The target is the nitrous oxide reductase accessory protein NosL from Bacteroidota.

Target sequence: MDTQHAAEAVTDKGKAYVFDAIECMIQFKAGHADKDFALLLINDYAEAGTLKDATQATYLISSQVPSPMGAFLSGFSNPQDAEKMRAAKGGDLYSWAEIEKKISTTK

Starting nanobody, numbered sequentially: QVQLQESGGGLVQPGGSLRLSCSASGSIDDTMIVGWYRQALGKQRELVANILNSLFTVYIDSVKGRFTISRDNAKNMVYLQMNSLKPEDTAVYFCNAKNGYASRYSPKKKYWGQGTQVTVSS

Backbone model:
Amino acid sequence: MDTQHAAEAVTDKGKAYVFDAIECMIQFKAGHADKDFALLLINDYAEAGTLKDATQATYLISSQVPSPMGAFLSGFSNPQDAEKMRAAKGGDLYSWAEIEKKISTTK
Amino acid sequence: QVQLQESGGGLVQPGGSLRLSCSASGSIDDTMIVGWYRQALGKQRELVANILNSLFTVYIDSVKGRFTISRDNAKNMVYLQMNSLKPEDTAVYFCNAKNGYASRYSPKKKYWGQGTQVTVSS
Repeated sequence: MDTQHAAEAVTDKGKAYVFDAIECMIQFKAGHADKDFALLLINDYAEAGTLKDATQATYLISSQVPSPMGAFLSGFSNPQDAEKMRAAKGGDLYSWAEIEKKISTTK
Repeated sequence: QVQLQESGGGLVQPGGSLRLSCSASGSIDDTMIVGWYRQALGKQRELVANILNSLFTVYIDSVKGRFTISRDNAKNMVYLQMNSLKPEDTAVYFCNAKNGYASRYSPKKKYWGQGTQVTVSS
């Protein structure tokens, strides 16, 4: 529904899981350590409609940029777009590794 | 098949405190995003706070520093502690639980409570 925040994970066996938001994909991946994912994909917030590699994107958490599932999380394939949005709306930037750790249950 | 029931609303003076509780009749596991939304008269329902897991909480700006969301999975409870209440916080507060993924074997699921009225009035 919300194209700007939609995400998709595809397993090594080709099974696709579609998510309303990036945080849902991250939580799903964390809860299914038994699955190997060939693709982790997000929509670029600045250029929705084209899926981009989630592992190479820059992430913004900002209360001024709502997301459908409520983490206030948006992804940007171009880090300069992420910084422009942070400058305009506030919030903090994260790499994929940082956001995955932040949303996943810590050990 | 989760049923949510809110409690703890009421009438309170500005500057006062209330603690809302949300009781779940089924298991709320760690993969569900749980939160509180509110709807003031004549307005659209808006997010107040979400808790993604025990370590990740988010709040809208107008409540940050005043409201605290928490969850107790062992008791199937979610809480919203509301301090320093203002008249603008007056609304019906709804508990919400959801996952947001779909596959041929795992459909999206979203659950709402019936709501509890919070009124902040001098």

All structures and binding outcomes here are computed predictions, not measurements.

## Variant 1

With Y101K/A102S, the nanobody is predicted to bind far more weakly than the starting sequence, which remains the working design. In CDR3, Y101 originally packs against target F19 and F28, while A102 makes a backbone hydrogen bond with target V18. The variant has no reliable pose, plausibly because lysine suits that aromatic patch poorly.

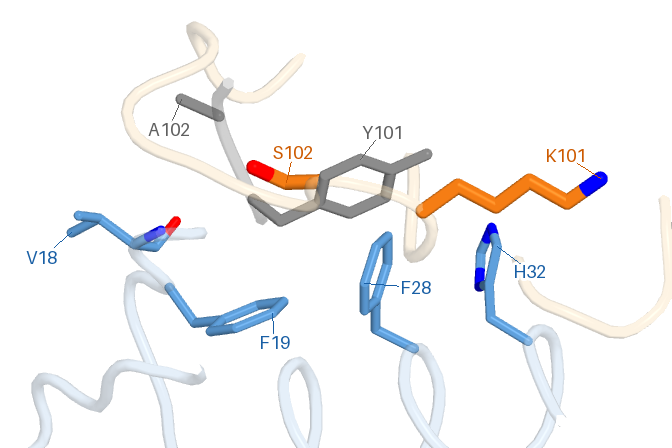
Y101K/A102S overlaid on the earlier pose, with old side chains gray, new ones orange, and target V18, F19, F28 and H32 blue. Throughout, dashed lines are the polar contacts of just the one model drawn; some don't hold up in repeat predictions, and the text doesn't count them.

## Variant 2

For I33S/S103P, the prediction is weaker binding. Proline preserves the CDR3 contact with target Y17, but serine in CDR1 hardly reaches target M69, against which isoleucine packs. Lost hydrophobic contact is a likely cost, although contacts also shift elsewhere.

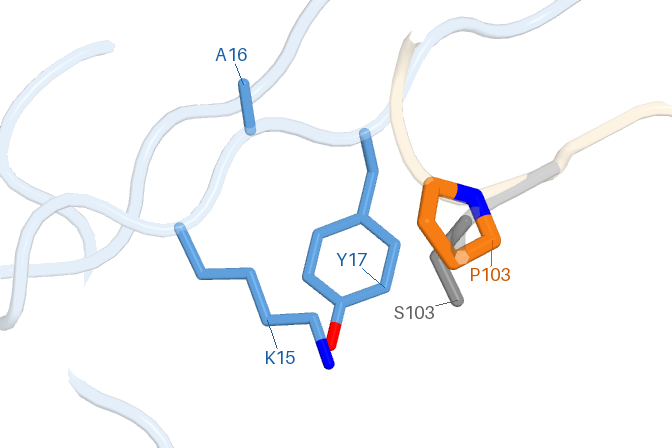
S103P beside target K15, A16 and Y17.

## Variant 3

As a result of D30S/G100L, predicted affinity falls sharply. Binder D30 has no steady contact to lose, whereas G100 pairs its backbone with target D20. No dependable pose emerges, suggesting that this stretch of CDR3 may need glycine's small size or flexibility.

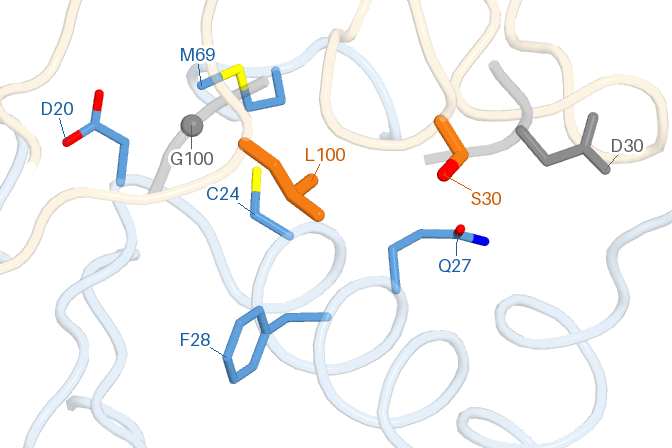
D30S/G100L with target D20, C24, Q27, F28 and M69.

## Variant 4

Against the working design, I33M/F56R is computed to bind far worse. I33 normally rests on target M69, and CDR2 residue F56 on target I61, K102 and I103. The variant cannot be placed confidently. Arginine may be unwelcome between isoleucines and a lysine, though methionine could contribute.

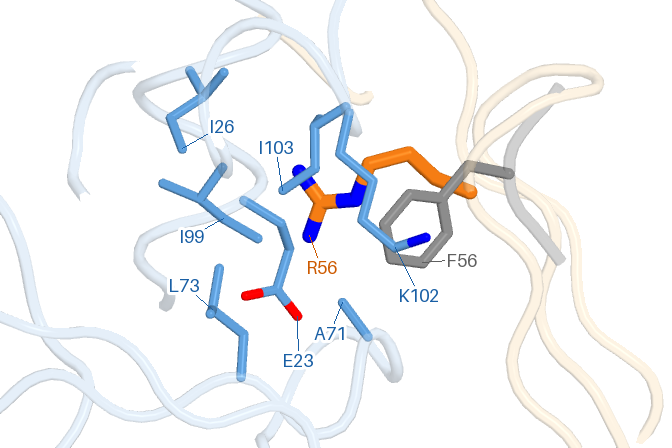
F56R overlaid on the earlier pose near target E23, K102 and I103.

## Variant 5

L52R/K98H appears highly detrimental to predicted binding. Beforehand, L52 in CDR2 lies against target E23, Q27 and I103, and K98 in CDR3 against target M69. Afterward, the pose is uncertain. Arginine might complement E23 in charge, but either replacement could disturb the packing.

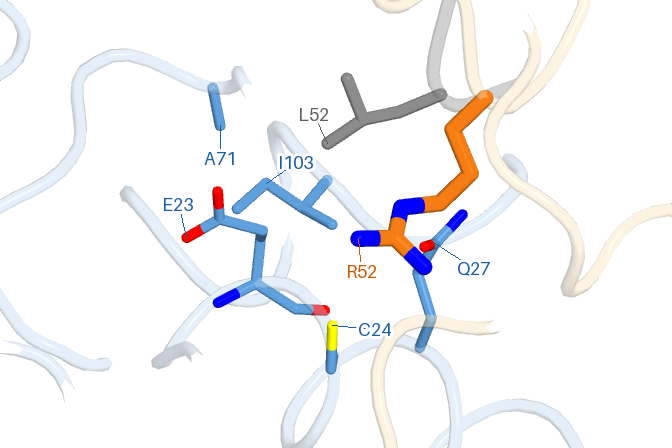
L52R overlaid on the earlier pose near target E23, Q27 and I103.

## Variant 6

With I33H/Y59V, the nanobody is expected to bind more weakly. H33 keeps the contact with target M69 and adds a hydrogen bond to target Q27. Binder position 59 only grazes target S63 and F72 with either side chain. These contacts do not explain the decline.

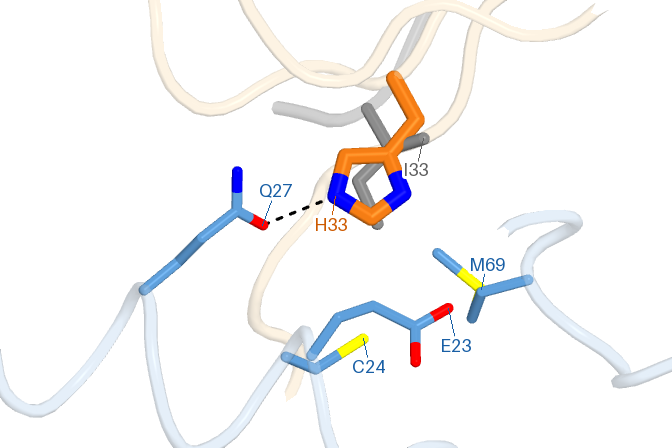
I33H with target E23, C24, Q27 and M69.

## Variant 7

For D30I/A102S, the computed verdict is weaker binding. I30 brushes target Q27, and S102 retains the backbone bond to target V18. Among several shifts elsewhere, binder N50 loses its hydrogen bond to target G70, but no single cause stands out.

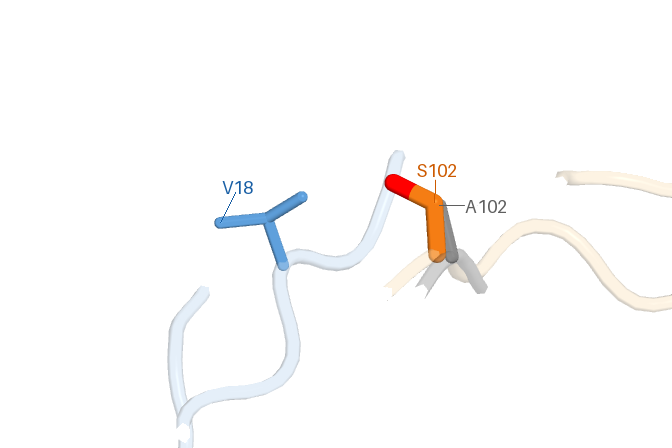
A102S beside target V18.

## Variant 8

N50S/N53R lowers predicted affinity. In CDR2, R53 turns a glancing contact with target Q27 into packing and a backbone hydrogen bond, and also reaches target A30. However, N50 bonds to the backbones of target M69 and G70, while the shorter serine reaches only G70. That loss may outweigh the gains.

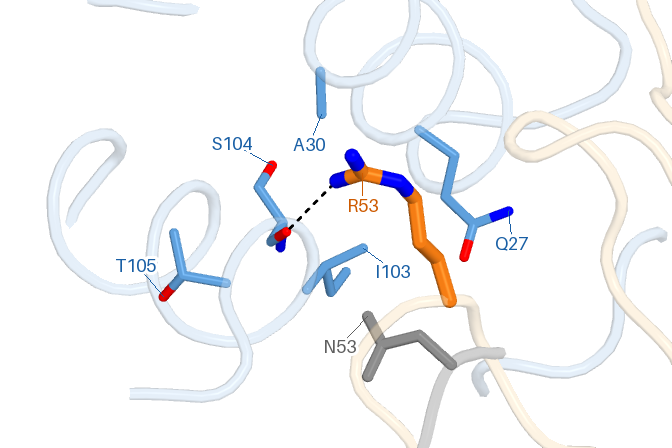
N53R with target Q27, A30 and I103.

## Variant 9

Compared with the working design, D30H/S106E is predicted to bind better. Neither original residue contacts the target steadily. Now H30 in CDR1 packs against target G31 and hydrogen bonds to its backbone, while E106 in CDR3 lightly touches target Y17. Binder M32 also gains a backbone bond to target Q27, and binder Y101 gains packing on Y17.

Histidine, offering both a flat ring and a hydrogen bond donor, is a plausible contributor, but neither mutation is tested alone. Both enter the working design.

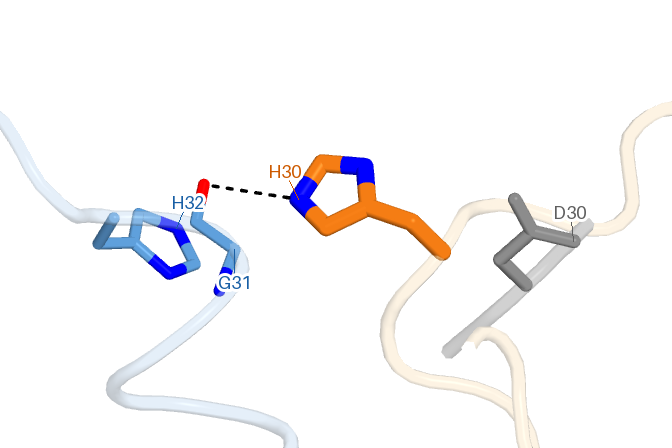
D30H beside target G31 and H32.

## Variant 10

L52F/R104I appears beneficial to modelled binding. F52 keeps leucine's contacts with target Q27 and I103 and adds target E23, so the larger ring may fill this site better. I104 gives up a faint contact with target A16. Their separate effects are unknown, and both are carried forward.

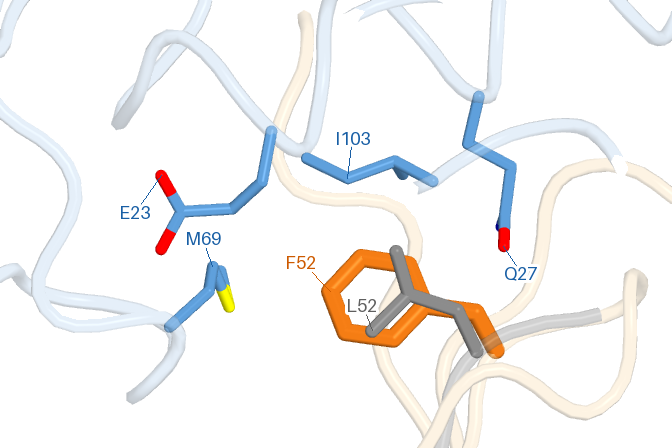
L52F with target E23, Q27, M69 and I103.

## Variant 11

With S103Y/K108E, the nanobody is predicted to bind far more weakly. In the working design, S103 sits against target Y17 and K108 forms a salt bridge with target D20. The variant lacks a credible pose. Glutamate would probably repel D20, and tyrosine may crowd Y17.

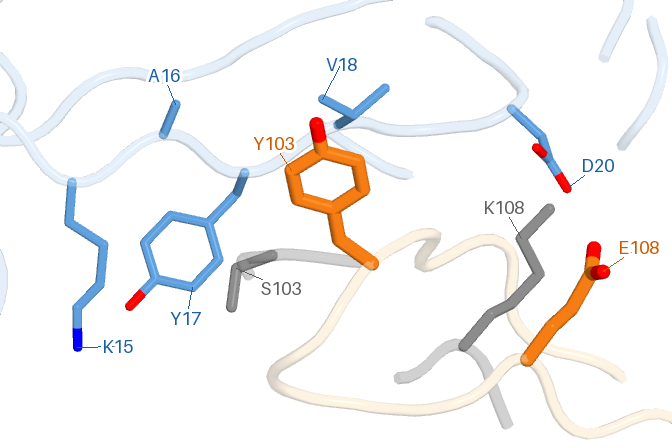
S103Y/K108E with target K15, Y17 and D20.

## Variant 12

For K98V/N99Y, the prediction is much weaker binding. Valine scarcely reaches target M69, where lysine's long side chain packs, and Y99 loses asparagine's slight contact with target C24. Binder T31 and N53 also lose backbone bonds to target Q27, suggesting a disturbance beyond CDR3.

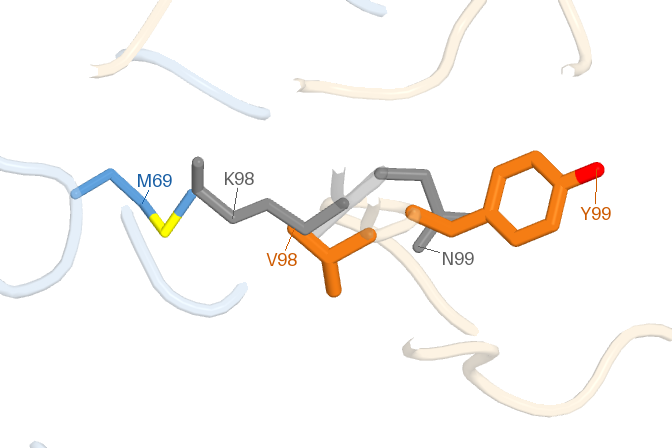
K98V/N99Y beside target M69.

## Variant 13

As a result of G100V/Y101R, computed affinity drops steeply. V100 packs against target C24 and Q27 but forfeits the backbone bond to target D20. R101 abandons target Y17, F19 and F28. As in variants 1 and 3, the glycine and aromatic ring seem difficult to replace.

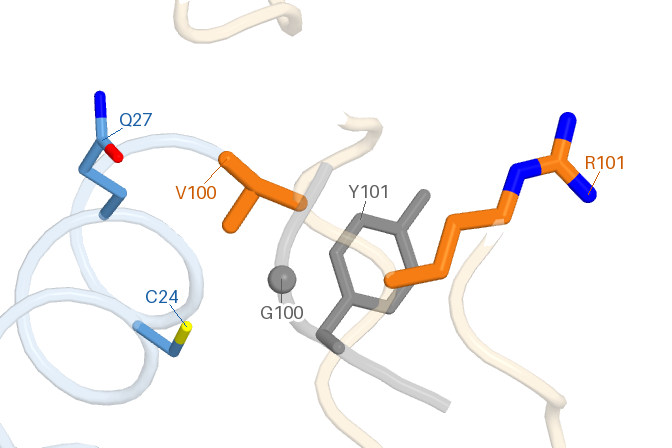
G100V/Y101R near target C24 and Q27, with the old binder overlaid on the new pose.

## Variant 14

Relative to the working design, N50Y/Y101H is predicted to bind far worse. No trustworthy pose remains. Tyrosine may be too bulky where N50 bonds to the backbone of target M69, and histidine offers less hydrophobic surface than Y101 to the target's aromatic patch.

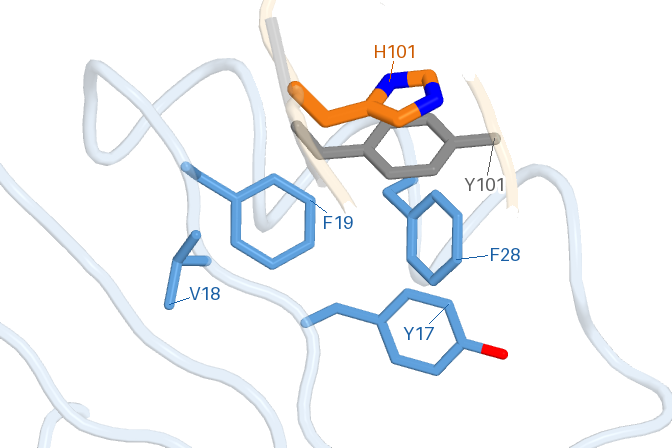
Y101H with target Y17, V18, F19 and F28.

## Variant 15

F52V/A102T appears very harmful to predicted binding. The complex cannot be modelled with confidence. Valine probably underfills the space F52 occupies against target E23, Q27 and I103, while branched threonine may hinder backbone pairing with target V18.

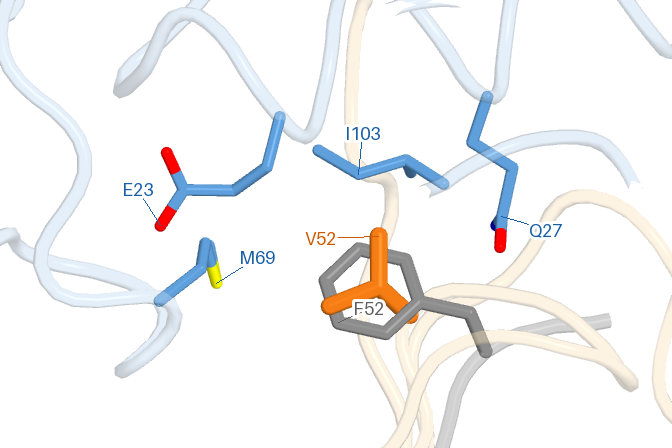
F52V overlaid on the earlier pose near target E23, Q27 and I103.

## Variant 16

With G100D/K108R, the nanobody is expected to bind far more weakly. R108 preserves the salt bridge to target D20. D100, however, loses glycine's backbone bond and puts a negative charge beside that same aspartate. Repulsion and lost pairing probably outweigh its packing against target C24 and M69.

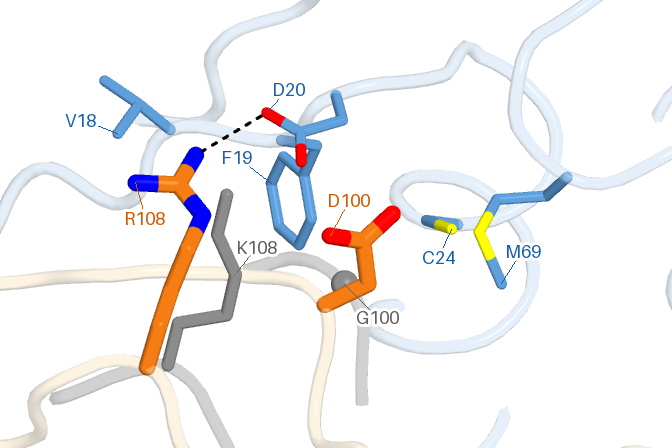
G100D/K108R with target D20, C24 and M69.

## Variant 17

For S54D/N99K, the computed verdict is much weaker binding. In CDR2, S54 hydrogen bonds with target I103 and T106 and packs against target S104, whereas D54 merely rests on target K107. Losing serine's hydroxyl donor may matter. Binder position 99 trades a marginal contact with target C24 for one with M69.

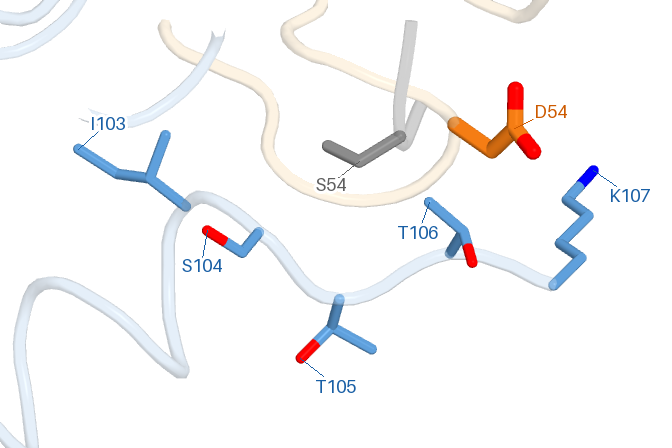
S54D beside target residues I103 through K107.

## Variant 18

I33N/Y105K greatly reduces predicted affinity. N33 exchanges packing on target M69 for a hydrogen bond to target Q27, and K105 loses tyrosine's light contact with target K15. Neighboring binder residues H30 and T31 lose their hydrogen bonds to the target, so isoleucine may help seat CDR1.

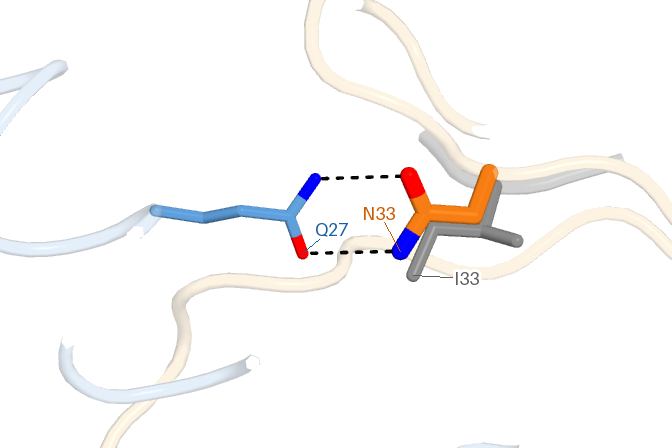
I33N near target Q27, with the old binder overlaid on the new pose.

## Variant 19

Against the working design, L55D/S103A is predicted to bind better, and both mutations are kept. L55 has no steady contact, while D55 just reaches target K107 and may benefit from its opposite charge. A103 packs against target Y17 as serine does, and binder F52 loses contact with target I103. The contacts alone do not clearly account for the gain.

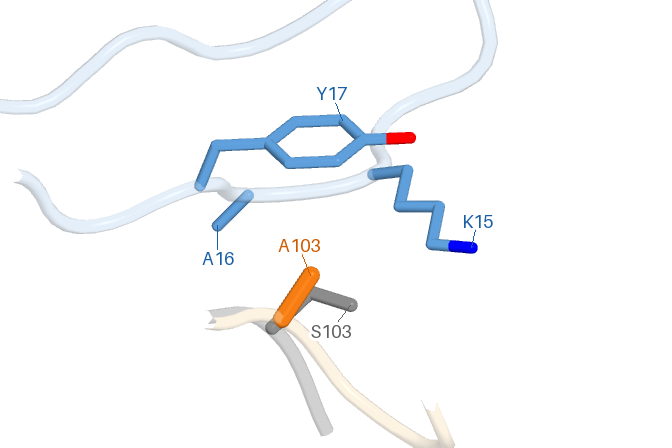
S103A beside target K15, A16 and Y17.

## What the predictions favor

The best design is variant 19, which carries D30H/L52F/L55D/S103A/R104I/S106E and is predicted to bind far better than the start, with a confidently modelled interface.

Final sequence: QVQLQESGGGLVQPGGSLRLSCSASGSIDHTMIVGWYRQALGKQRELVANIFNSDFTVYIDSVKGRFTISRDNAKNMVYLQMNSLKPEDTAVYFCNAKNGYAAIYEPKKKYWGQGTQVTVSS

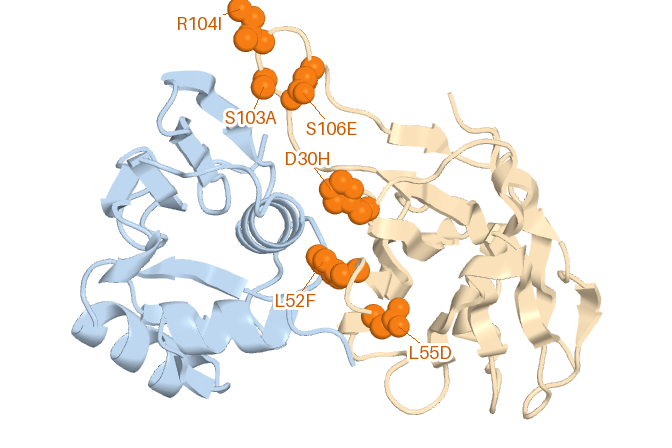
The final complex, with the target pale blue, the binder pale orange and the mutated side chains as orange spheres.

The predictions favor a CDR3 that pairs its backbone with target V18 and D20 through small residues, A102 and G100. Between them, Y101 covers target Y17, F19 and F28, while a positive side chain at binder position 108 meets D20. Target M69 is served by hydrophobic I33, the long chain of K98 and a hydrogen bond from N50 to its backbone.

Around this core, the favored binder places aromatic F52 against target E23 and Q27, F56 against target K102 and I103, and hydrogen bond donors H30 and S54 near the target backbone. Acidic residues at binder positions 55 and 106 lie near target lysines.

Because the mutations come in pairs, individual preferences remain inferences. The predictions argue against enlarging binder positions 100 and 102, charging the packing residues at 52, 56 or 101, making position 33 polar, or bringing negative charge near target D20.